# Shaping a nanobody against a winged helix-turn-helix domain

The target, a winged helix-turn-helix domain-containing protein from Pseudomonadota, presents a chemically mixed surface. Its strands and loops set greasy side chains beside polar backbone groups, while a neighboring helix carries both positive and negative charge. A binder must cover the nonpolar patches and replace the hydrogen bonds to water that it disrupts.

Target sequence: MVNTSRDHPNSGAAQRQRLLHRLRKGPATTIELRRDLDILMPAARVHELRHKHGEPIELVWTEAYTDAGRKHRVGLYLLHSGNGAGS

Starting nanobody: QVQLQESGGGLVQPGGSLRLSCAASGSTSSIQLMGWYRQAPGKQREQVATILNSGSPLYADSVKGRFTISRDNAKNTVYLQMNSLKPEDTAVYYCNAYHQVGPGRFSSSWGQGTQVTVSS

This is the structural model for those sequences.
Amino acid sequence: MVNTSRDHPNSGAAQRQRLLHRLRKGPATTIELRRDLDILMPAARVHELRHKHGEPIELVWTEAYTDAGRKHRVGLYLLHSGNGAGS
Amino acid sequence: QVQLQESGGGLVQPGGSLRLSCAASGSTSSIQLMGWYRQAPGKQREQVATILNSGSPLYADSVKGRFTISRDNAKNTVYLQMNSLKPEDTAVYYCNAYHQVGPGRFSSSWGQGTQVTVSS
């Protein structure tokens, strides 16, 4: 457990790989990334992917219904392709 | 659940145009956004165009200025107008809808795909 963080099953590097792989398959909410991908702080991992790794991830907002029938705002992460060097 | 049916694919020469359609049925009021993805042989599926409920589009850099996504909310249908097609655009194009399946739960639905072939 002391060699590197990326050898750990839930290291930051492992989380970023799972997050990126997931977003290639379509949009995902913060809740989905936490529950399904075991990522405690998805916004931090997205920040790293965007700013340190150059991945074109967007956060967009939509509305969804709660069990009580009330609308609430939900953030969605999207990976859009084609953000290669030189545009 | 949400079902998606693509149409409009085909064979076209470079520089040509095609218009893809994706009709959504089922629980369409649960849809948060829709879009198009494509997958060429030996490549990963990649986002091409997405349209939010607001009507705002998001494009891959490789298709900006050539492709236009639009939506007809009355028909629950999204369109992808593809102009100035290149051989590199050859792929199976998949429609995607991201939708609420329960309180706090969301899922993607995918169409069967429609082949677009751009051949000189």

Every structure here, and every gain, loss or tie, is a computed estimate rather than a measurement. Residues are numbered sequentially along each chain, without an antibody numbering scheme. Each mutant is built from and compared with the current lead, initially the starting nanobody.

## The central loop and adjoining strands

The prediction is that Y59L with Y98D weakens binding. Binder Tyr98, in CDR3, lies across target Pro27, Ala28, Thr29 and Leu76, hydrogen bonding to the Thr29 backbone and to Glu32; Tyr59, in CDR2, only grazes target His80. The mutant cannot be placed reliably. Plausibly, aspartate covers too little surface and brings negative charge near Glu32, though Y59L may contribute.

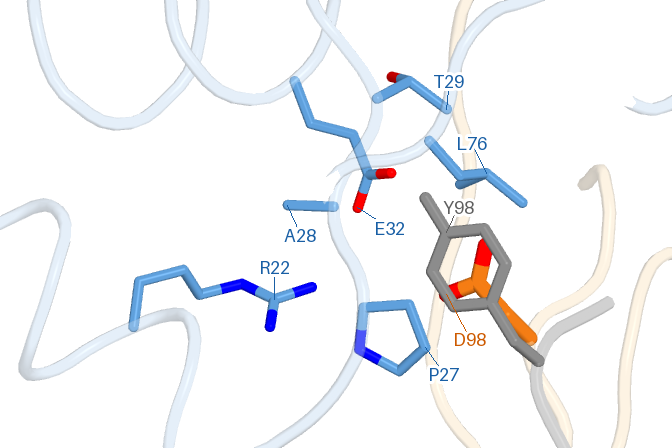
Y98D near target Pro27, Thr29 and Glu32, with the old side chain gray, the new one orange and target residues blue. Throughout, dashed lines are the polar contacts of just the one model drawn; only those that persist from model to model count as bonds in the text.

If the binder carries Q32Y and L33S in CDR1, it is expected to bind more strongly. Gln32 touches and hydrogen bonds to target Thr62, whereas tyrosine spreads over Thr29, Thr62, Ala64, Val74 and Leu76. Ser33 largely gives up leucine's contact with target Leu76, and binder Asn53 gains hydrogen bonds to Thr62 and Glu63. Broader coverage may explain the gain, but the changes cannot be separated. Both are carried forward.

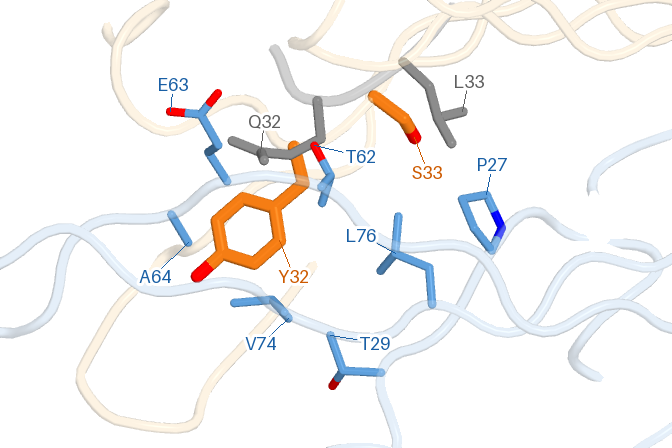
Q32Y and L33S beside target Thr29, Thr62, Ala64 and Leu76.

## The helix and strand edge facing CDR3

In predicted binding, S56T with G104D makes the binder far superior to the current lead. Position 56, in CDR2, makes no lasting contact as either residue. Asp104 keeps glycine's backbone hydrogen bond to target Arg35, adds contacts with Ile31 and Thr66, and hydrogen bonds to His72 and, backbone to backbone, to Tyr65. This bridge between helix and strand is the likelier source of the gain. Both changes stay, and binder Tyr32 now leaves Ala64 and Val74 while bonding to the Glu63 backbone.

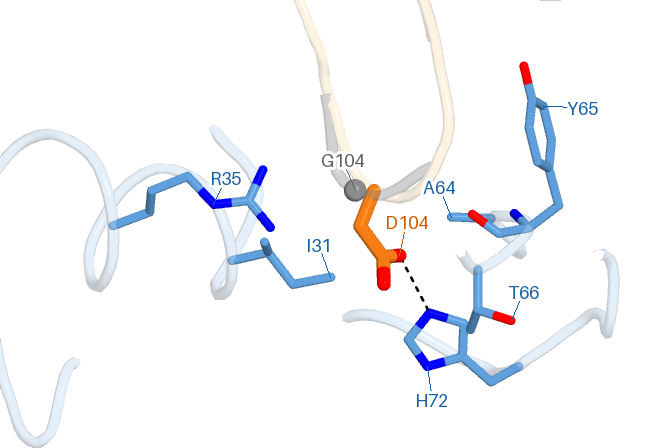
G104D among target Ile31, Arg35, Tyr65 and His72, with the old binder laid onto the new pose.

With S54T and F106V, the binder is predicted to grip the target far worse. Binder Ser54, in CDR2, has no regular partner, but Phe106, in CDR3, rests against target Thr29, Ile31 and Ala64. No dependable binding arrangement emerges for the mutant. Valine is probably too short to span that patch.

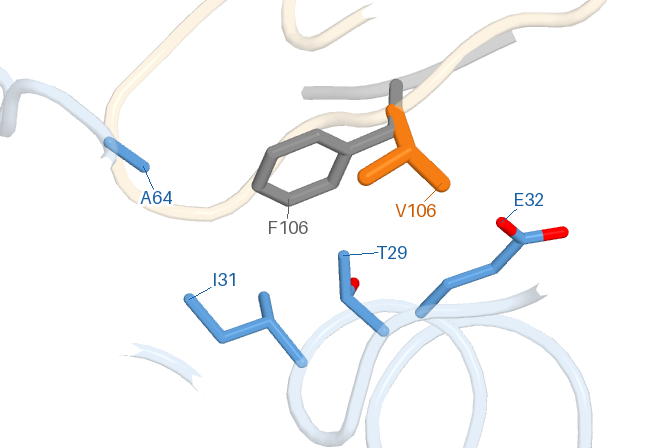
F106V near target Thr29, Ile31 and Ala64, with the mutant laid onto the earlier design's pose.

The expectation is that Y59S with F106S greatly weakens binding. Position 59 loses its backbone hydrogen bond to target His80, Ser106 only brushes Thr29 and Glu32, and the nanobody settles differently. A small polar side chain presumably leaves the surface of Ile31 and Ala64 poorly covered, although either change could carry some of the cost.

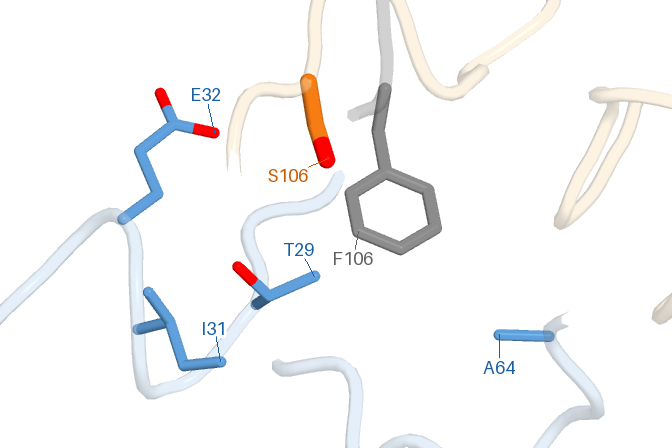
F106S beside target Thr29, Ile31, Glu32 and Ala64.

Given P57I and Q100R, the binder is predicted to bind less strongly. Position 57, in CDR2, stays clear of the target. In CDR3, Gln100 lies against target Ala64 and Tyr65 and hydrogen bonds to the Tyr65 backbone; arginine trades all this for a salt bridge to Asp67. An exposed ion pair may be worth less than a close fit to the strand, though removing proline could also disturb CDR2.

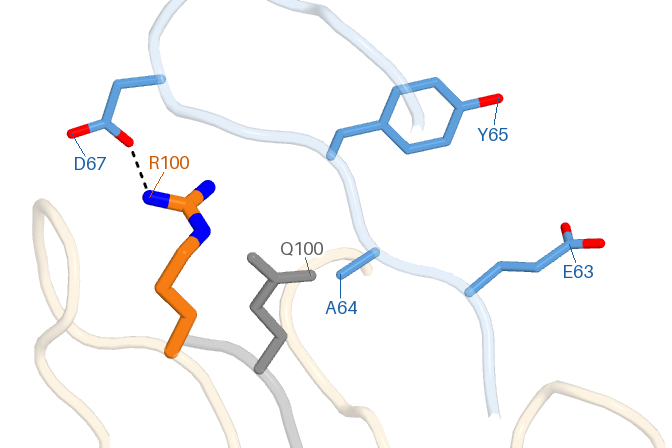
Q100R near target Ala64, Tyr65 and Asp67.

Y32Q with D104S leaves the binder inferior to the current lead in modelled affinity. Gln32 still hydrogen bonds to the target's Glu63 backbone and adds a bond to Thr62. Ser104 touches Arg35 and keeps the backbone bond to it, but loses Ile31, Tyr65, Thr66 and His72. The broken bridge is a likely cost, alongside any from losing the ring at 32.

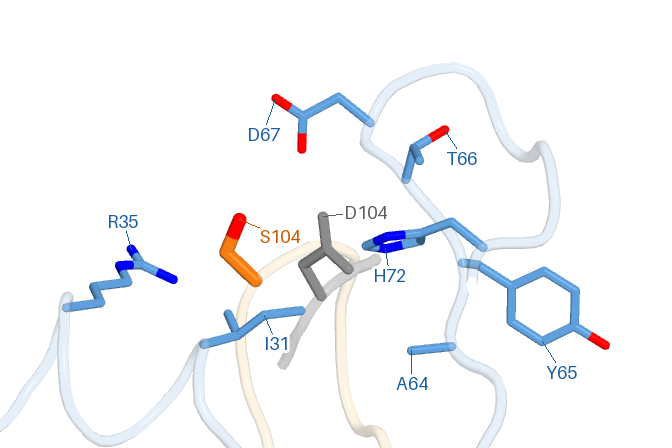
D104S among target Ile31, Arg35, Tyr65 and His72.

With G102R and P103T in CDR3, the computed grip is far worse. Binder Pro103 sits against target Tyr65, Thr66 and Asp67, while threonine merely skims Arg35. Arg102 finds no partner, losing even glycine's faint contact with Tyr65. Binder Asp104 gains a salt bridge to Arg35, but this does not compensate. Glycine and proline have unusual backbone preferences and may together set the loop's turn.

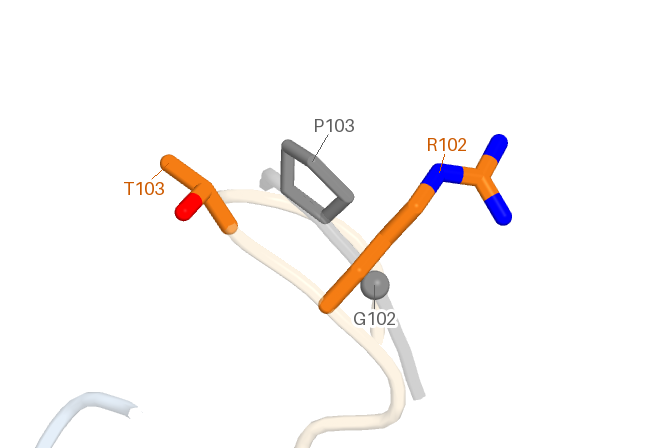
P103T and G102R, with the old binder laid onto the new pose and no target residue close enough to be drawn.

## The strands beneath CDR1 and CDR2

The prediction is that Y32L with L58H leaves binding about unchanged. Leu32 keeps contact with target Thr62 but lacks the bond to Glu63. In CDR2, Leu58 touches target Glu58, Leu78 and His80; histidine keeps Leu78, hydrogen bonds to Glu58 and lets go of His80. Either both positions tolerate these replacements or their effects cancel. The current lead is retained.

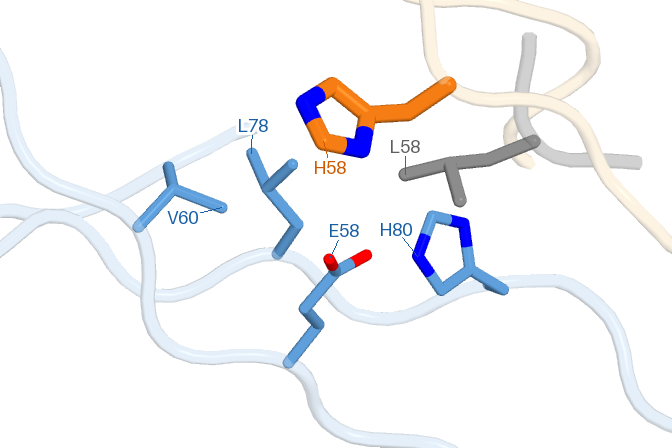
L58H beside target Glu58, Leu78 and His80.

If the binder takes Y32H and S33L, it is expected to bind less strongly. His32 touches and hydrogen bonds to target Thr62 but loses the Glu63 bond. Leu33 reaches Pro27, Leu76 and Leu78, where serine scarcely meets Pro27. Meanwhile, binder Leu58 and Tyr59 lose their contacts with His80. Extra bulk at 33 may alter how the nanobody sits, but the histidine could equally be responsible.

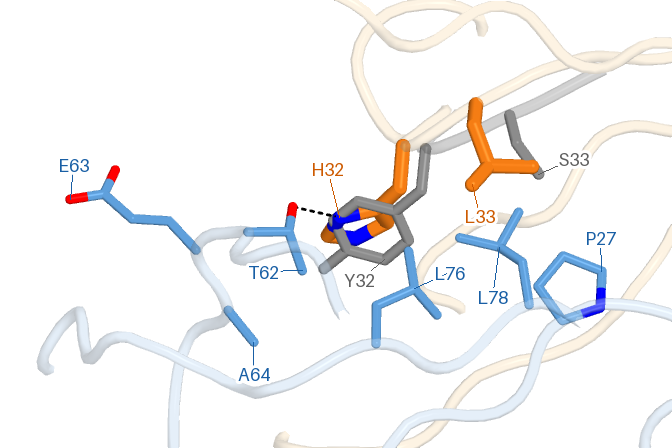
Y32H and S33L near target Pro27, Thr62, Leu76 and Leu78.

## The helix, central loop and their neighbors

In predicted binding, Y32Q with D104G, which restores two starting residues, falls below the current lead. Gln32 again bonds to target Thr62 and Glu63, while Gly104 retains only the backbone bond to Arg35. Glycine and serine thus lose the same links to Ile31, Tyr65, Thr66 and His72. This supports a role for aspartate, although both mutants also carry Y32Q.

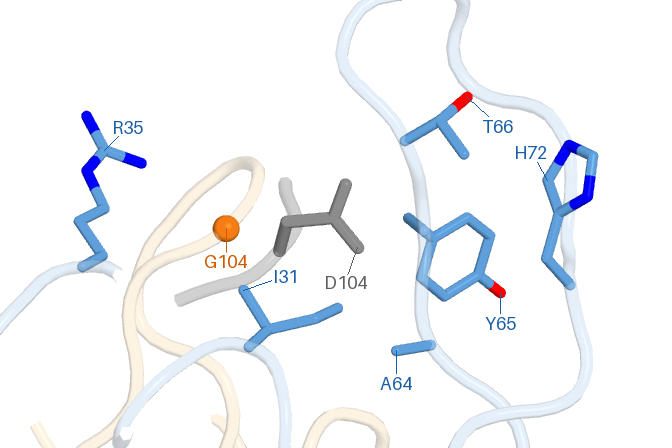
D104G among target Ile31, Arg35, Tyr65 and His72.

With Y98N and R105L in CDR3, the binder is modelled to grip far worse. Asn98 touches only target Pro27, giving up tyrosine's wider coverage and its hydrogen bonds to Thr29 and Glu32. Position 105 only grazes Arg35 before and after, and the nanobody moves on the target. Asparagine can hydrogen bond, but apparently lacks the reach needed here; the share due to R105L is unknown.

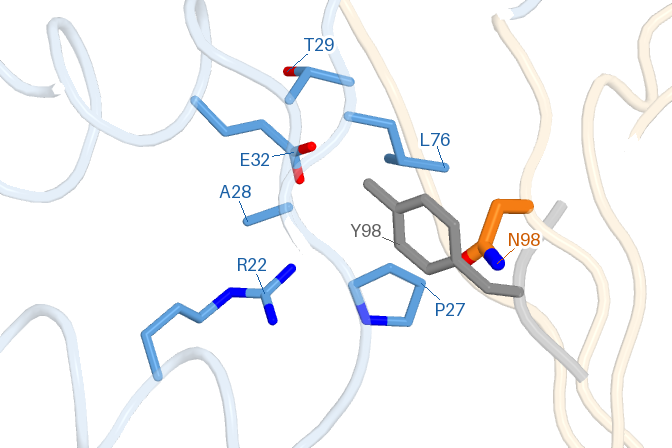
Y98N near target Pro27, Thr29, Glu32 and Leu76.

The expectation is that S33L with F106N greatly weakens binding. Leu33 adds contact with target Pro27 and Leu76, but Asn106 loses Ile31 and Ala64 and hardly meets Thr29 or Glu32. Binder Tyr98 also loses its contact with Ala28 and its bond to Thr29, suggesting that Phe106 helps support its neighbors in the interface.

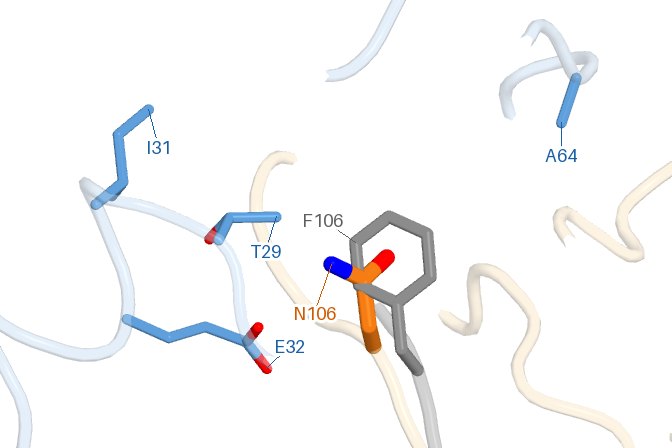
F106N beside target Thr29, Ile31, Glu32 and Ala64.

Given L52F and F106W, the binder is predicted to bind less strongly. In CDR2, Phe52 keeps leucine's contacts with target Val60 and Leu78 and adds Leu76. Trp106 keeps those of phenylalanine and adds Glu32 and Val74. The contacts do not explain the decline, though larger rings may fit with some strain.

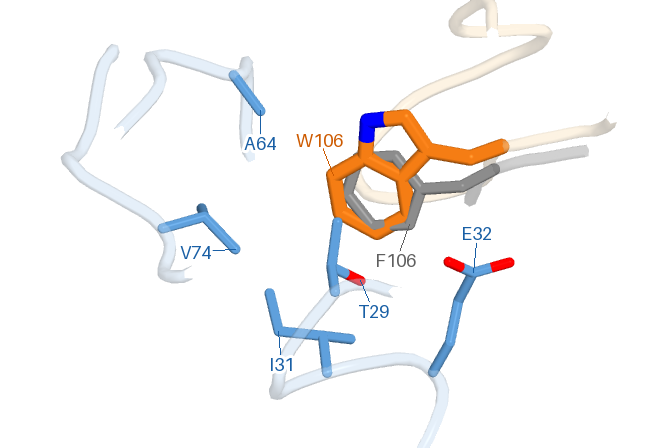
F106W against target Thr29, Ile31, Ala64 and Val74.

## The CDR2 flank

S54T with L58A makes the binder superior to the current lead in modelled affinity. Position 54 remains without a regular partner. Ala58 keeps target Leu78 and His80 but no longer meets Glu58. Elsewhere, binder Tyr37 gains a hydrogen bond to the Lys25 backbone, Thr50 reaches Pro27, and Tyr98 settles against Glu32. A smaller residue at 58 may permit better seating, though neither change is tested alone. Both are carried forward, and the tolerance of S54T here points to F106V as the earlier liability.

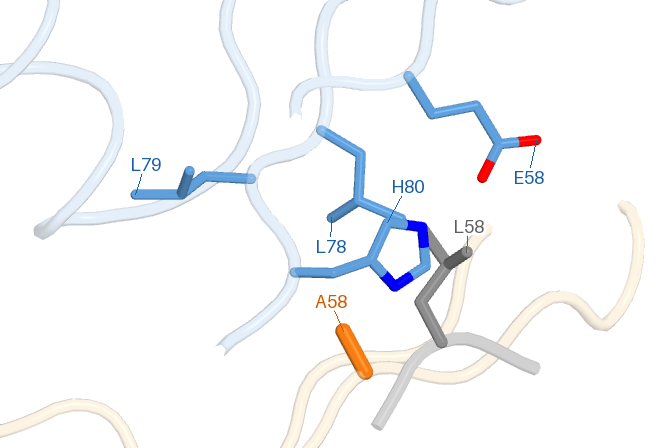
L58A beside target Glu58, Leu78 and His80.

## The helix face and the patches around it

With S33A and R105G, the predicted grip is far worse. Position 33 exchanges a faint contact with target Pro27 for one with Leu76. Glycine removes the positive charge of binder Arg105 from beside target Arg35, which might seem helpful, yet the nanobody repositions and Tyr37 loses Lys25. Local contacts explain little of this. Arginine may help hold CDR3 in shape.

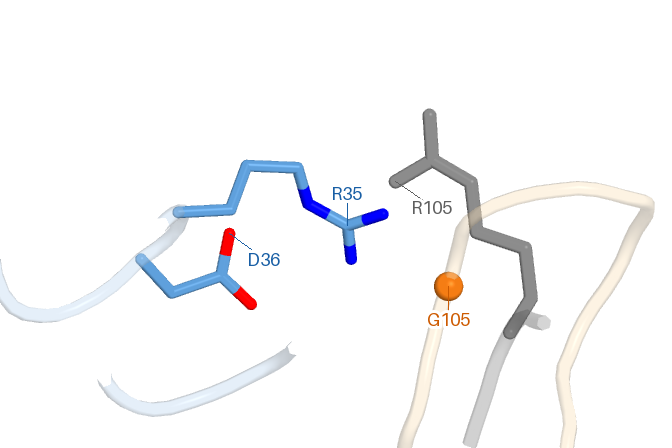
R105G near target Arg35 and Asp36.

The prediction is that Y98I with G102L greatly weakens binding. The mutant yields no trustworthy complex, so its contacts cannot be read. Isoleucine is nonpolar but lacks the flat ring and the hydroxyl that tyrosine presents to target Pro27, Thr29 and Glu32. Leucine at 102, where glycine just brushes Tyr65, may also distort the turn.

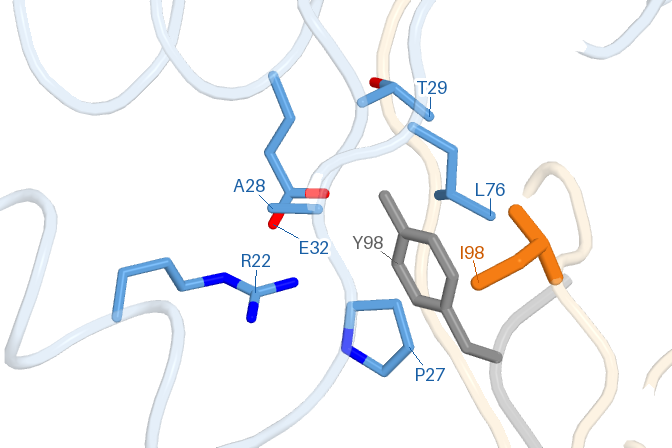
Y98I near target Pro27, Thr29, Glu32 and Leu76.

If the binder carries L52I and F106W, it is expected to bind far less strongly. Ile52 keeps target Val60 and Leu78 but exchanges Pro27 for Leu76. Trp106 adds Val74 to the contacts of phenylalanine. Such modest differences do not account for so large a drop. Both tryptophan mutants also alter Leu52, so the cost could lie at either position.

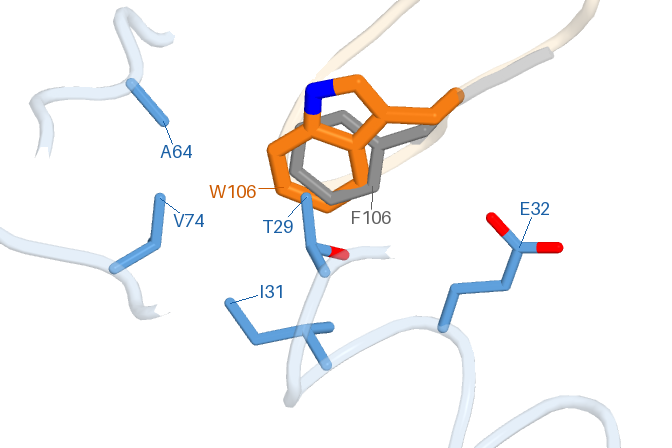
F106W beside target Thr29, Ile31, Ala64 and Val74.

In predicted binding, Q100R with F106N is far inferior to the current lead. Arg100 loses the hydrogen bond to target Tyr65 and this time only skims Tyr65 and Asp67, forming no salt bridge. Asn106 again leaves Ile31 and Ala64, and the nanobody changes position. Weakening two supports of one loop probably explains the large loss.

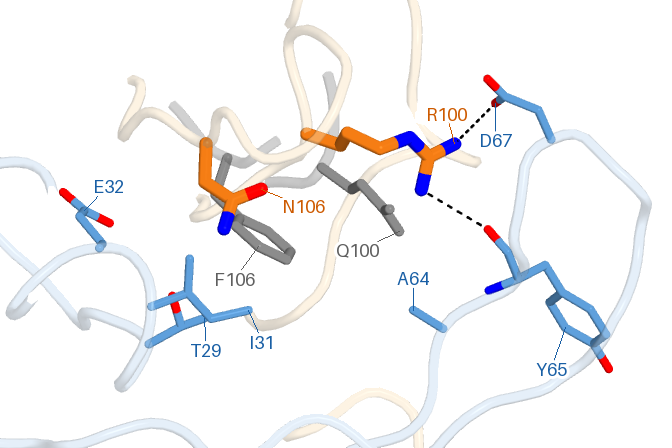
F106N and Q100R near target Ile31, Ala64, Tyr65 and Asp67.

## The complete interface

The best design combines Q32Y, L33S, S54T, S56T, L58A and G104D. It is predicted to bind far more strongly than the starting nanobody, with a confidently modelled interface.

Final sequence: QVQLQESGGGLVQPGGSLRLSCAASGSTSSIYSMGWYRQAPGKQREQVATILNTGTPAYADSVKGRFTISRDNAKNTVYLQMNSLKPEDTAVYYCNAYHQVGPDRFSSSWGQGTQVTVSS

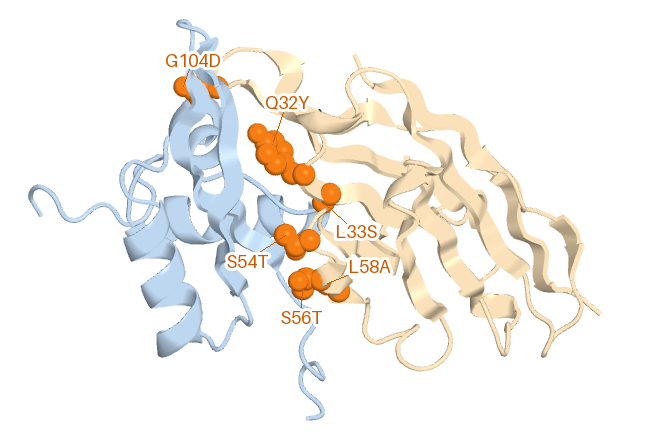
The final complex, with the target pale blue, the binder pale orange and side chains that differ from the start as orange spheres.

Because every mutant pairs two changes, preferences at single positions remain inferences. The predictions favor an interface carried by the binder's CDR3. Tyr98 supplies a ring over target Pro27 to Thr29 and hydrogen bonds to Thr29 and Glu32. Phe106 supplies a nonpolar ring of moderate size for Thr29, Ile31 and Ala64. Gln100 offers a neutral polar group to the Tyr65 backbone, and Asp104 links Ile31 and Arg35 to Tyr65 and His72. Gly102, Pro103 and Arg105 are best retained, possibly for the loop's shape.

Around this core, the predictions favor tyrosine at binder position 32 against target Thr62, though leucine may serve, and leucine at 52 over Pro27, Val60 and Leu78. Small residues suit 33 and 58, as serine and alanine respectively. The binder's framework secures the rim, with Tyr37 and Gln47 bonding to the backbone of target Lys25 and Gly26, and Asp61 and Lys64 to Ser81.

The changes to avoid are removing the rings at 98 or 106, disturbing the CDR3 turn, and trading the backbone hydrogen bond at 100 for a possible salt bridge. Added bulk also warrants caution, since touching more of this target does not reliably improve predicted binding.